Minibinder mutations against a fungal 4'-phosphopantetheinyl transferase domain

The target is a 4'-phosphopantetheinyl transferase domain-containing protein from Agaricomycetes.

Target sequence: MGVLGIGIDLLHIPRFRAVLARRGPTKMVQRILTAKERDEYLTLREDAHRLRFLGVRWAVKEAAYKALYPSFRLTWKDLSFTREGASPKPILNLESPTPGNPHLKMHASVSHDGEYIIAQVLAEHLP

Starting binder sequence: QDIESLDEFERKEGLIFFLAFDRLLDALEAAAADDDGDGDDDGDAASSLAARRFSKAEITKIAIAALKAADKDGLLDDSEITGYAEYLVLQLQ

Predicted complex (target, then binder):
Amino acid sequence: MGVLGIGIDLLHIPRFRAVLARRGPTKMVQRILTAKERDEYLTLREDAHRLRFLGVRWAVKEAAYKALYPSFRLTWKDLSFTREGASPKPILNLESPTPGNPHLKMHASVSHDGEYIIAQVLAEHLP
Amino acid sequence: QDIESLDEFERKEGLIFFLAFDRLLDALEAAAADDDGDGDDDGDAASSLAARRFSKAEITKIAIAALKAADKDGLLDDSEITGYAEYLVLQLQ
Repeated sequence: MGVLGIGIDLLHIPRFRAVLARRGPTKMVQRILTAKERDEYLTLREDAHRLRFLGVRWAVKEAAYKALYPSFRLTWKDLSFTREGASPKPILNLESPTPGNPHLKMHASVSHDGEYIIAQVLAEHLP
Repeated sequence: QDIESLDEFERKEGLIFFLAFDRLLDALEAAAADDDGDGDDDGDAASSLAARRFSKAEITKIAIAALKAADKDGLLDDSEITGYAEYLVLQLQ
């Protein structure tokens, strides 16, 4: 089949932090993160780790939007960026309660350096 | 850190969507407070507001305005603005 699209999102951590500090992170966490992601978020002890965790998931889900637009529109709850089984890194998955597209596969990569998080998502349609 | 430097960075494409979402939530919260006046909602206000008071068309209009305000440098065209506004509305359902 082939590549549906690629999306990239660049997140400036200090500005992201400033918005969360003004609004409070709780409602944003509830909106952006799935239950699985929230469970992991809550195990983190340090504010900086929580901020980066949330920023990574925002950036990945935004990159997914850009990769899929205009062909597919998914909610933030349709996507989880979590470790599955013994995987050493998080994988971007469609949640099972939403009717999945069995032909839609997404691949995510994330890096952060200094004040930025960068996420990219490649979406493909499998045969 | 210079406050003017932060404002300049805010206008970069990478933050437009997050800032637009923040503005949309502010607008919905303000509209609910002005209309209701009883102040008894302590839960997930944005989700409750969408369910109780605003049609999808109304939320879309507010989201478009929020995107235009966040996109101070005009980096998004009308199609991109409309597409993301509809995407934000989907998240509030």

All structures and effects described here are model predictions, and none has been checked by experiment.

Candidate 1. The binder mutation F9Y leaves predicted binding essentially unchanged. Neither ring keeps a lasting contact with the target from this position in helix 1, so the added hydroxyl apparently has nothing to engage. The starting design remains the running best.

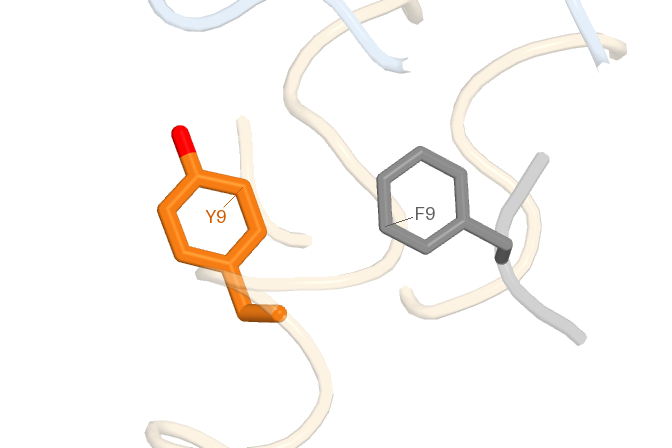
F9Y with the old binder overlaid on the new pose, old side chain gray and new orange; target residues, blue in these close-ups, are too distant to appear. Only one of the repeated predictions is pictured each time, with dashes for its possible hydrogen bonds; the text follows the consensus of the predictions, so the two can differ.

Candidate 2. With G14S, in helix 1, predicted binding is improved. The glycine only grazes target D9 and L10, whereas serine hydrogen-bonds to the backbone of target L10 and rests against L10 and L11. A small hydroxyl side chain seems well suited to the exposed backbone of this target strand. G14S enters the running best.

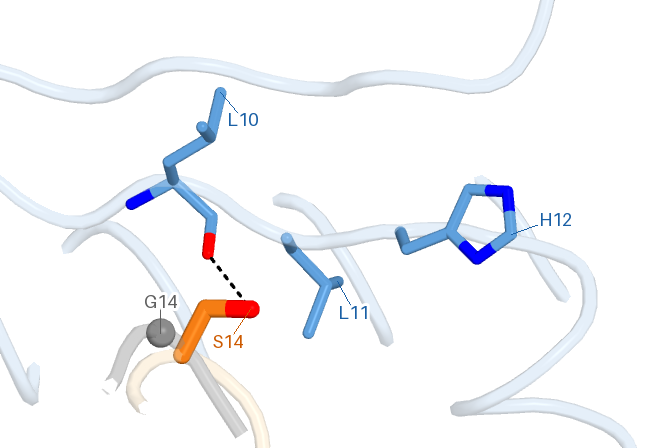
G14S with target L10, L11 and H12.

Candidate 3. L15P+A46L+Y84L+Q91N sharply reduces predicted binding. Binder P15 stays against target R15 but loses V19, and proline probably strains helix 1. In helix 4, binder L84 still meets target Y65 but lacks the tyrosine's hydrogen bonds to E62 and Y65. Binder N91 keeps the backbone hydrogen bond to target W76 but not L74, and binder L46 only brushes target R31. No single mutation can be blamed, and none is kept.

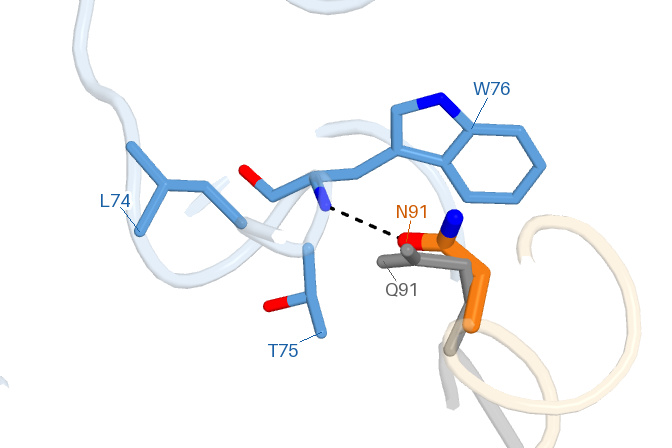
Q91N with target L74, T75 and W76.

Candidate 4. F9D has a negative predicted effect. In the running best, which now carries S14, binder F9 lies against target R15 and forms a backbone hydrogen bond with it. Aspartate does neither. Losing the ring's contact may explain the result, since the new charge finds no salt bridge in return. F9 stays.

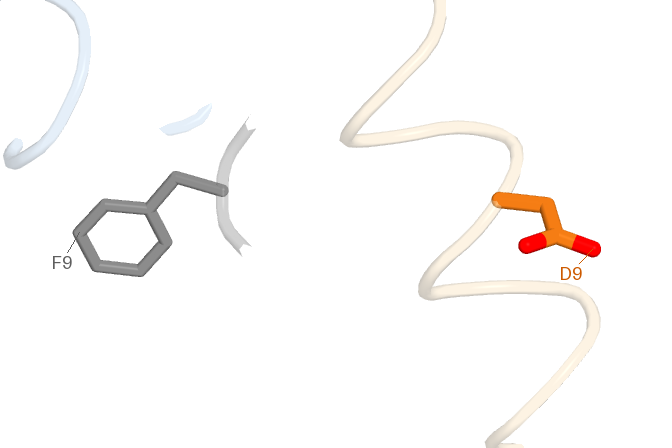
F9D with the old binder overlaid on the new pose and no target residue near enough to show.

Candidate 5. Y87H, in helix 4, reduces predicted binding. The tyrosine sits against target Y65 and W76 and hydrogen-bonds to W76; histidine keeps Y65 but trades W76 for a hydrogen bond to E62. The pose shifts, bringing binder F17 onto target W58 and E62 while binder F18 leaves target L20 and M28. In this background the exchange appears not to pay, and it is dropped.

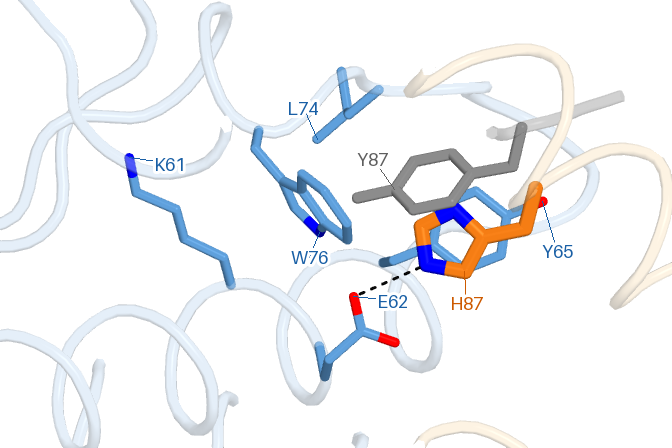
Y87H with target K61, E62, Y65, L74 and W76.

Candidate 6. For L25F the predicted effect is strongly negative. Binder L25, in helix 1, fits against target R23 and M28, but with phenylalanine the complex cannot be modelled reliably. The rigid ring may be too bulky here, though no trustworthy contacts are available to confirm that. Leucine is retained.

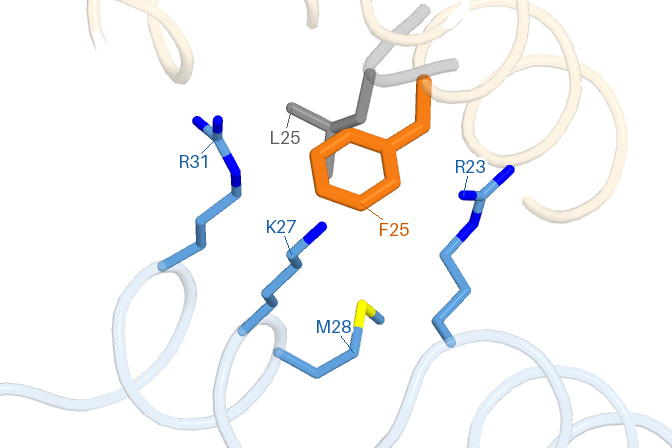
L25F with target R23, K27, M28 and R31.

Candidate 7. D2N+Y87H+Q91N improves predicted binding. Binder H87 again gives up target W76 for a hydrogen bond to E62, and now also bonds to the backbone of L74, previously a partner of binder Q91. The shorter N91 stays with target T75 and W76, while binder loop position 2 remains out of contact. The pose shifts, and binder S14 gains hydrogen bonds to target D9 and K66. Since Y87H alone is unfavorable, positions 87 and 91 may work as a pair, although D2N cannot be excluded. All three join the running best.

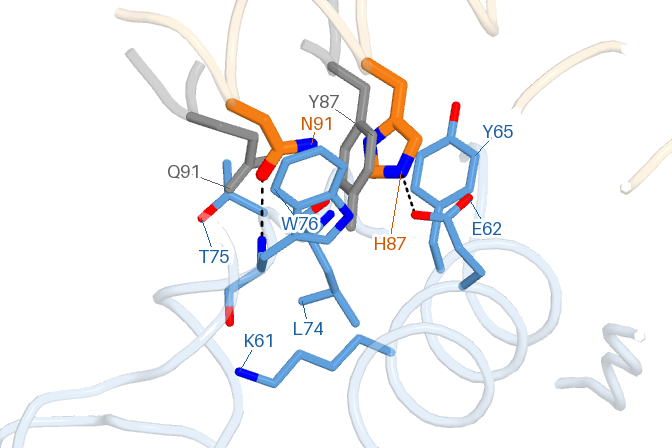
Y87H and Q91N with target E62, Y65, L74, T75 and W76.

Candidate 8. Predicted binding is improved by L15E, in helix 1. Leucine merely lies against target R15; glutamate preserves that contact and adds a salt bridge. It likely suits arginine because it offers both a short hydrocarbon stretch and the opposite charge. The running best takes E15.

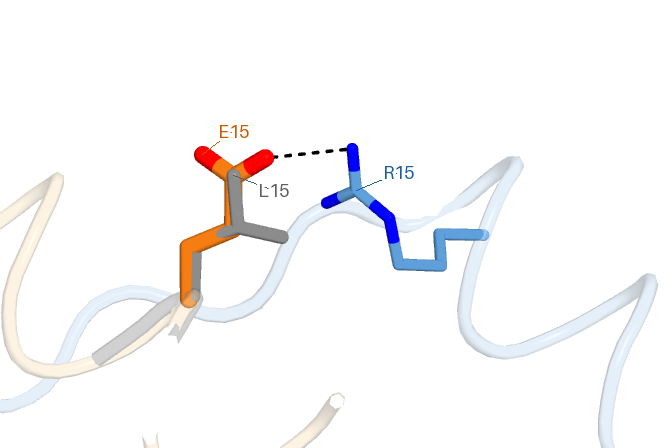
L15E with target R15.

Candidate 9. E4S+R11A+G83A+Y84F leaves predicted binding about where it was. Binder A11 gives up most of the arginine's contact with target L10 and Y116, and binder E10 loses its salt bridge to target K66. In helix 4, binder A83 reaches target Y69 and binder F84 settles against target Y65. Binder loop position 4 stays uninvolved. Gains and losses may cancel, and the running best is not replaced.

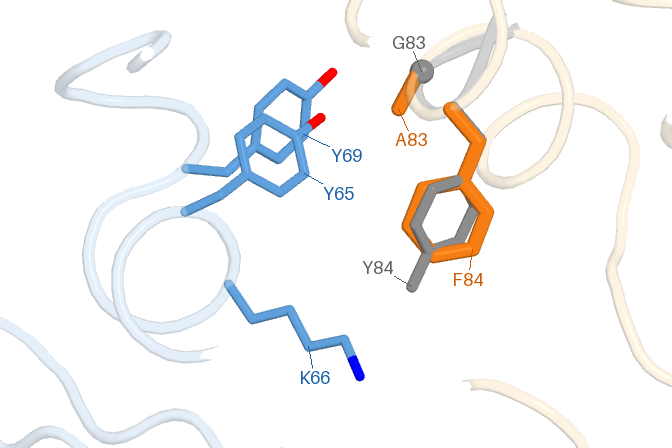
G83A and Y84F with target Y65, K66 and Y69.

Candidate 10. F17K reduces predicted binding. Binder F17, in helix 1, nestles among target W58, E62 and W76. Lysine abandons these contacts and puts its positive charge near target K66, which also loses its hydrogen bond from binder S14. Lost aromatic packing and charge repulsion probably outweigh a new salt bridge from binder E13 to target K66. F17 is kept.

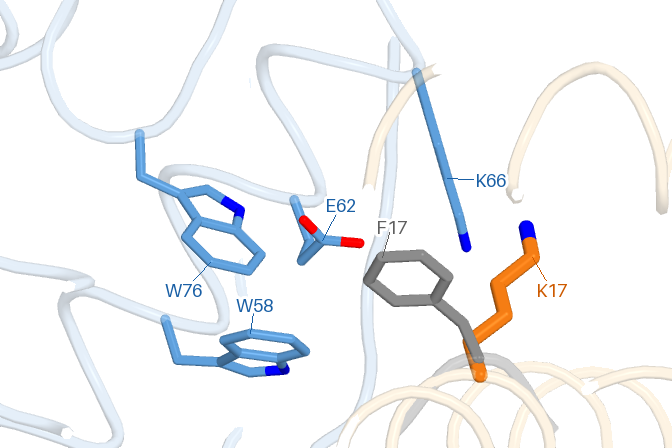
F17K with target W58, E62, K66 and W76.

Candidate 11. E10Y+R11Q+D22E+L25Q, all in helix 1, has a large negative predicted effect. Binder Y10 exchanges the salt bridge to target K66 for contact with L10, and binder E22 keeps a salt bridge to target R22 but not R23. Binder Q11 and Q25 gain hydrogen bonds to target Y116 and R31, respectively. Weaker charge pairing is a plausible cause, but the mutations cannot be separated. The set is discarded.

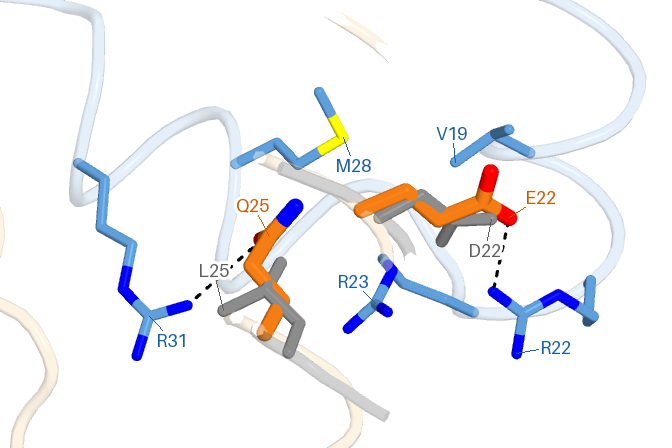
D22E and L25Q with target V19, R22, R23, M28 and R31.

Candidate 12. With S48E, in helix 2, predicted binding is reduced. The serine makes only a glancing contact with target K27, and glutamate forms no lasting contact despite that nearby positive charge. So small a change in contacts does not explain the result. S48 remains.

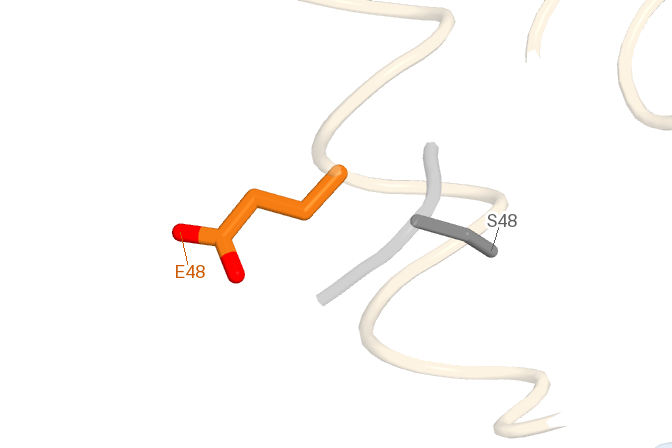
S48E with the old binder overlaid on the new pose and no target residue in range.

Candidate 13. R11Y+E15Q+F21Y greatly reduces predicted binding. Binder Y11 moves from target L10 and Y116 to H12, and binder Q15 replaces the salt bridge to target R15 with a hydrogen bond to the H12 backbone. Binder Y21 keeps target M28, W58 and W76 and adds a hydrogen bond to R31. Meanwhile binder E10 and S14 lose their links to target K66, and S14 also releases D9. Disruption of this polar network may be responsible. None is carried forward.

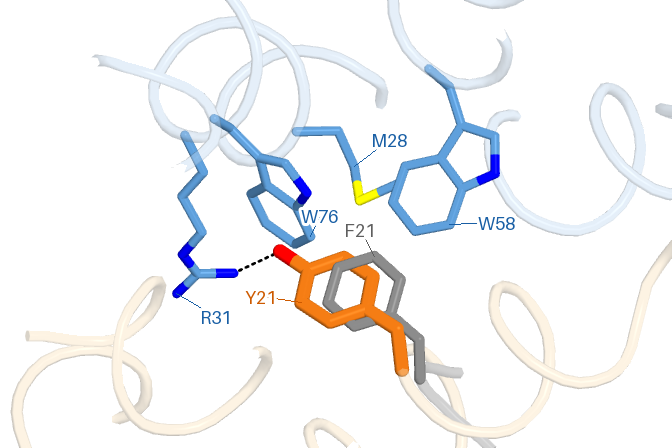
F21Y with target M28, R31, W58 and W76.

Candidate 14. The predicted effect of E15A+D22L+E86I+L90T is strongly negative. Binder E15, D22 and E86 supply salt bridges to target R15, to R22 and R23, and to R73, respectively, while binder L90 is only marginally involved. The binder now adopts a different pose, in which none of the new residues holds the target. Removing so much charge complementarity from helices 1 and 4 probably unseats it. The running best stands.

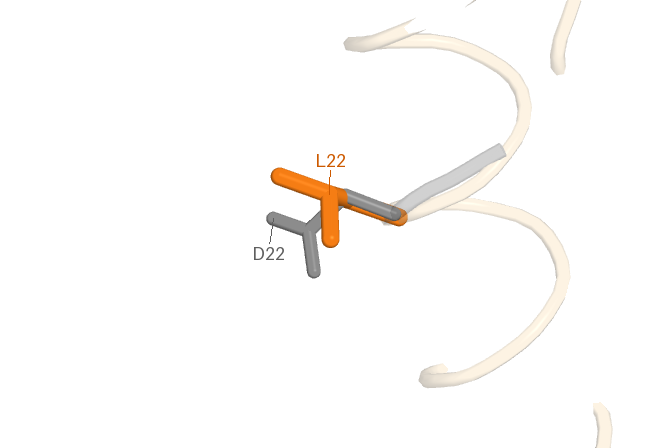
D22L with the old binder overlaid on the new pose and no target residue close enough to draw.

Candidate 15. Under E10Y+E15P+N91Y, predicted binding is much reduced. Binder Y10 touches target I8 instead of pairing with K66, and binder P15 loses the salt bridge to target R15 while again placing proline in helix 1. The larger binder Y91 hydrogen-bonds to target E62 and W76, but binder F17 loses target W76. Lost charge pairs, helix strain and crowding could each contribute. These mutations are not adopted.

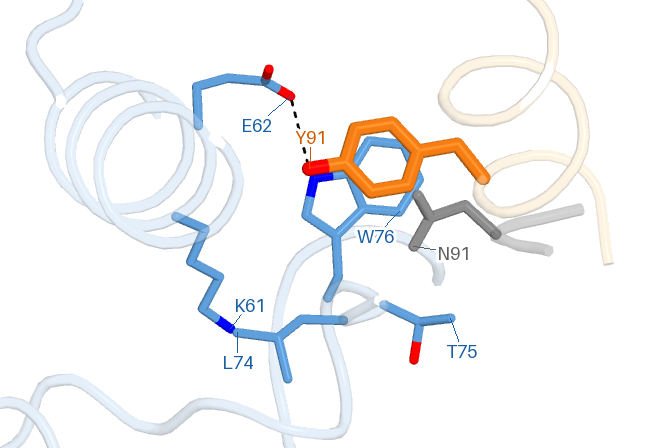
N91Y with target K61, E62, L74, T75 and W76.

Candidate 16. K12R+L19D+K68R+L90R has a positive predicted effect. Binder D19 turns a nonpolar contact with target R15 into a salt bridge, taking over from binder E15, which now hydrogen-bonds to target Y116. In helix 4, binder R90 goes beyond the leucine's faint contacts, lying against target T75 and bonding to the R73 backbone, although binder H87 releases the target L74 backbone. Binder positions 12 and 68 stay out of contact, so D19 and R90 are the likelier contributors, but neither is isolated. All four enter the running best.

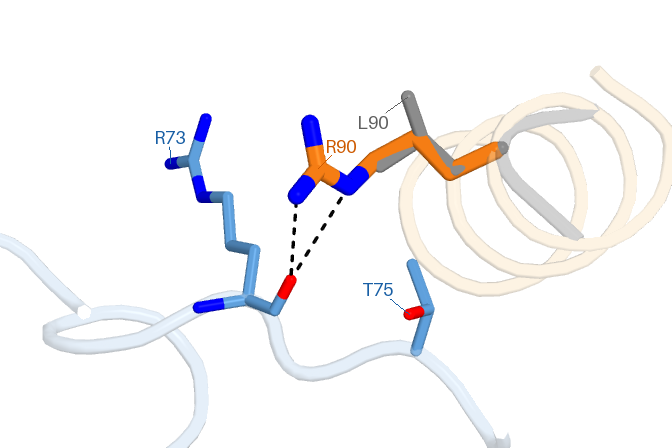
L90R with target R73 and T75.

Candidate 17. F18L, in helix 1, reduces predicted binding. Leucine touches the same target residues as phenylalanine: R15, F16, V19 and W58. However, binder E15 loses its hydrogen bond to target Y116 and binder D19 its salt bridge to target R15. The larger ring may fill this site better and hold its neighbors in place. F18 is retained.

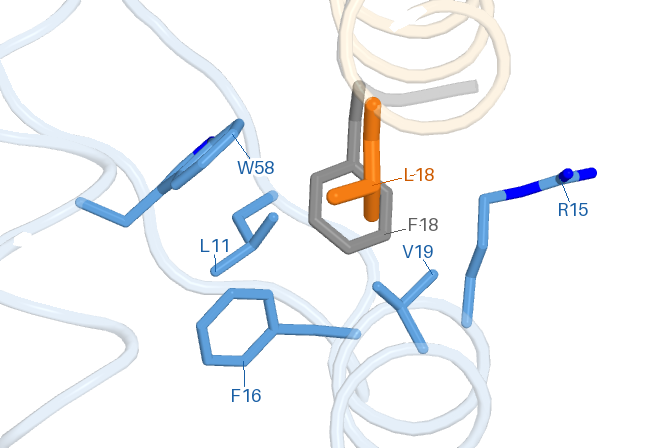
F18L with target L11, R15, F16, V19 and W58.

Candidate 18. F17Y+D26P+R90K+N91F strongly reduces predicted binding. The binder takes up another pose, with all the mutated positions disengaged. Gone are the aromatic packing of binder F17, the salt bridges from binder D26 to target R22 and R23, and the hydrogen bonds from binder R90 and N91 to the target backbone. Proline in helix 1 is one suspect, but the cause cannot be assigned. The running best is unaltered.

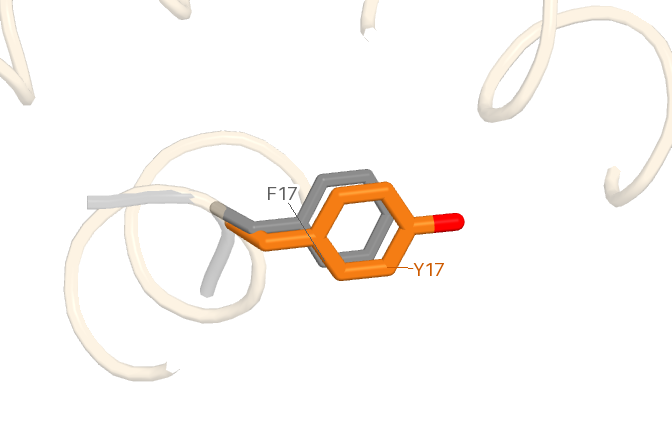
F17Y with the old binder overlaid on the new pose and no target residue within drawing range.

Candidate 19. With E15Q+F18H+F21L the predicted effect is negative. Binder Q15 loses the hydrogen bond to target Y116. Binder H18 keeps target W58 but leaves R15, F16 and V19 for L11 and a hydrogen bond to D9. Binder L21 retains the phenylalanine's partners, while binder F17 slips off target W58 and E62. A loosened aromatic core is a reasonable interpretation, and the mutations are set aside.

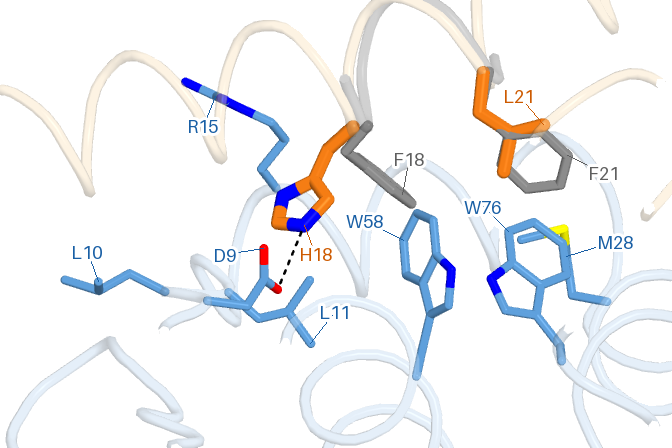
F18H and F21L with target D9, L10, L11, R15, M28, W58 and W76.

The overall best is candidate 16, which carries D2N+K12R+G14S+L15E+L19D+K68R+Y87H+L90R+Q91N relative to the start. Its predicted binding is greatly improved, and its interface is modelled with confidence.

Final binder sequence: QNIESLDEFERRESEIFFDAFDRLLDALEAAAADDDGDGDDDGDAASSLAARRFSKAEITKIAIAALRAADKDGLLDDSEITGYAEHLVRNLQ

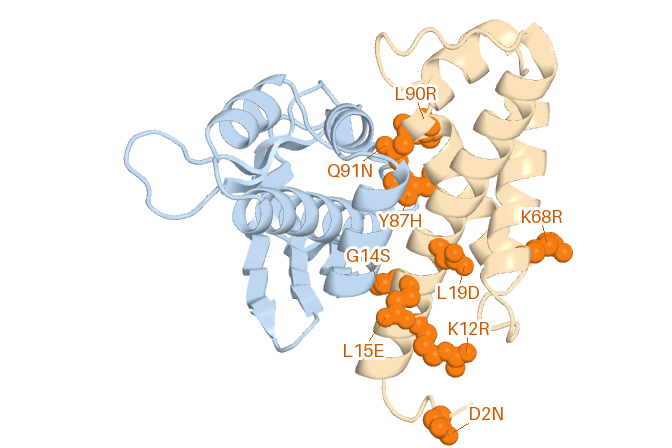
The final complex, with the target pale blue, the binder pale orange and side chains that differ from the start as orange spheres.

Against this target, the predictions favor an aromatic core on binder helix 1, flanked by acidic side chains. Binder F17, F18 and F21 cover the patch formed by target F16, V19, M28, W58 and W76. Single mutations support phenylalanine at 17 and 18, whereas 21 is varied only in combinations. Around this core, binder E10 pairs with target K66, binder D19 with target R15, binder D22, D26 and E29 with the target R22/R23 pair, and binder D44 with target R31. Binder position 14 favors serine, which bonds to target D9, K66 and the L10 backbone. Position 15 favors glutamate, which can engage target R15 or Y116.

On binder helix 4, the predictions favor polar side chains matched to the target's surface and exposed backbone: E86 for target R73, H87 for target E62, and R90 and N91 for the target loop leading into W76. H87 is favorable only in the combination that includes N91.

The predictions argue against lysine at binder position 17, phenylalanine in place of L25, the smaller leucine at 18, and acidic replacements at 9 and 48, where the charge finds no partner. Combinations that put proline in helix 1 or strip away several salt bridges also fare poorly, even when they add hydrogen bonds elsewhere.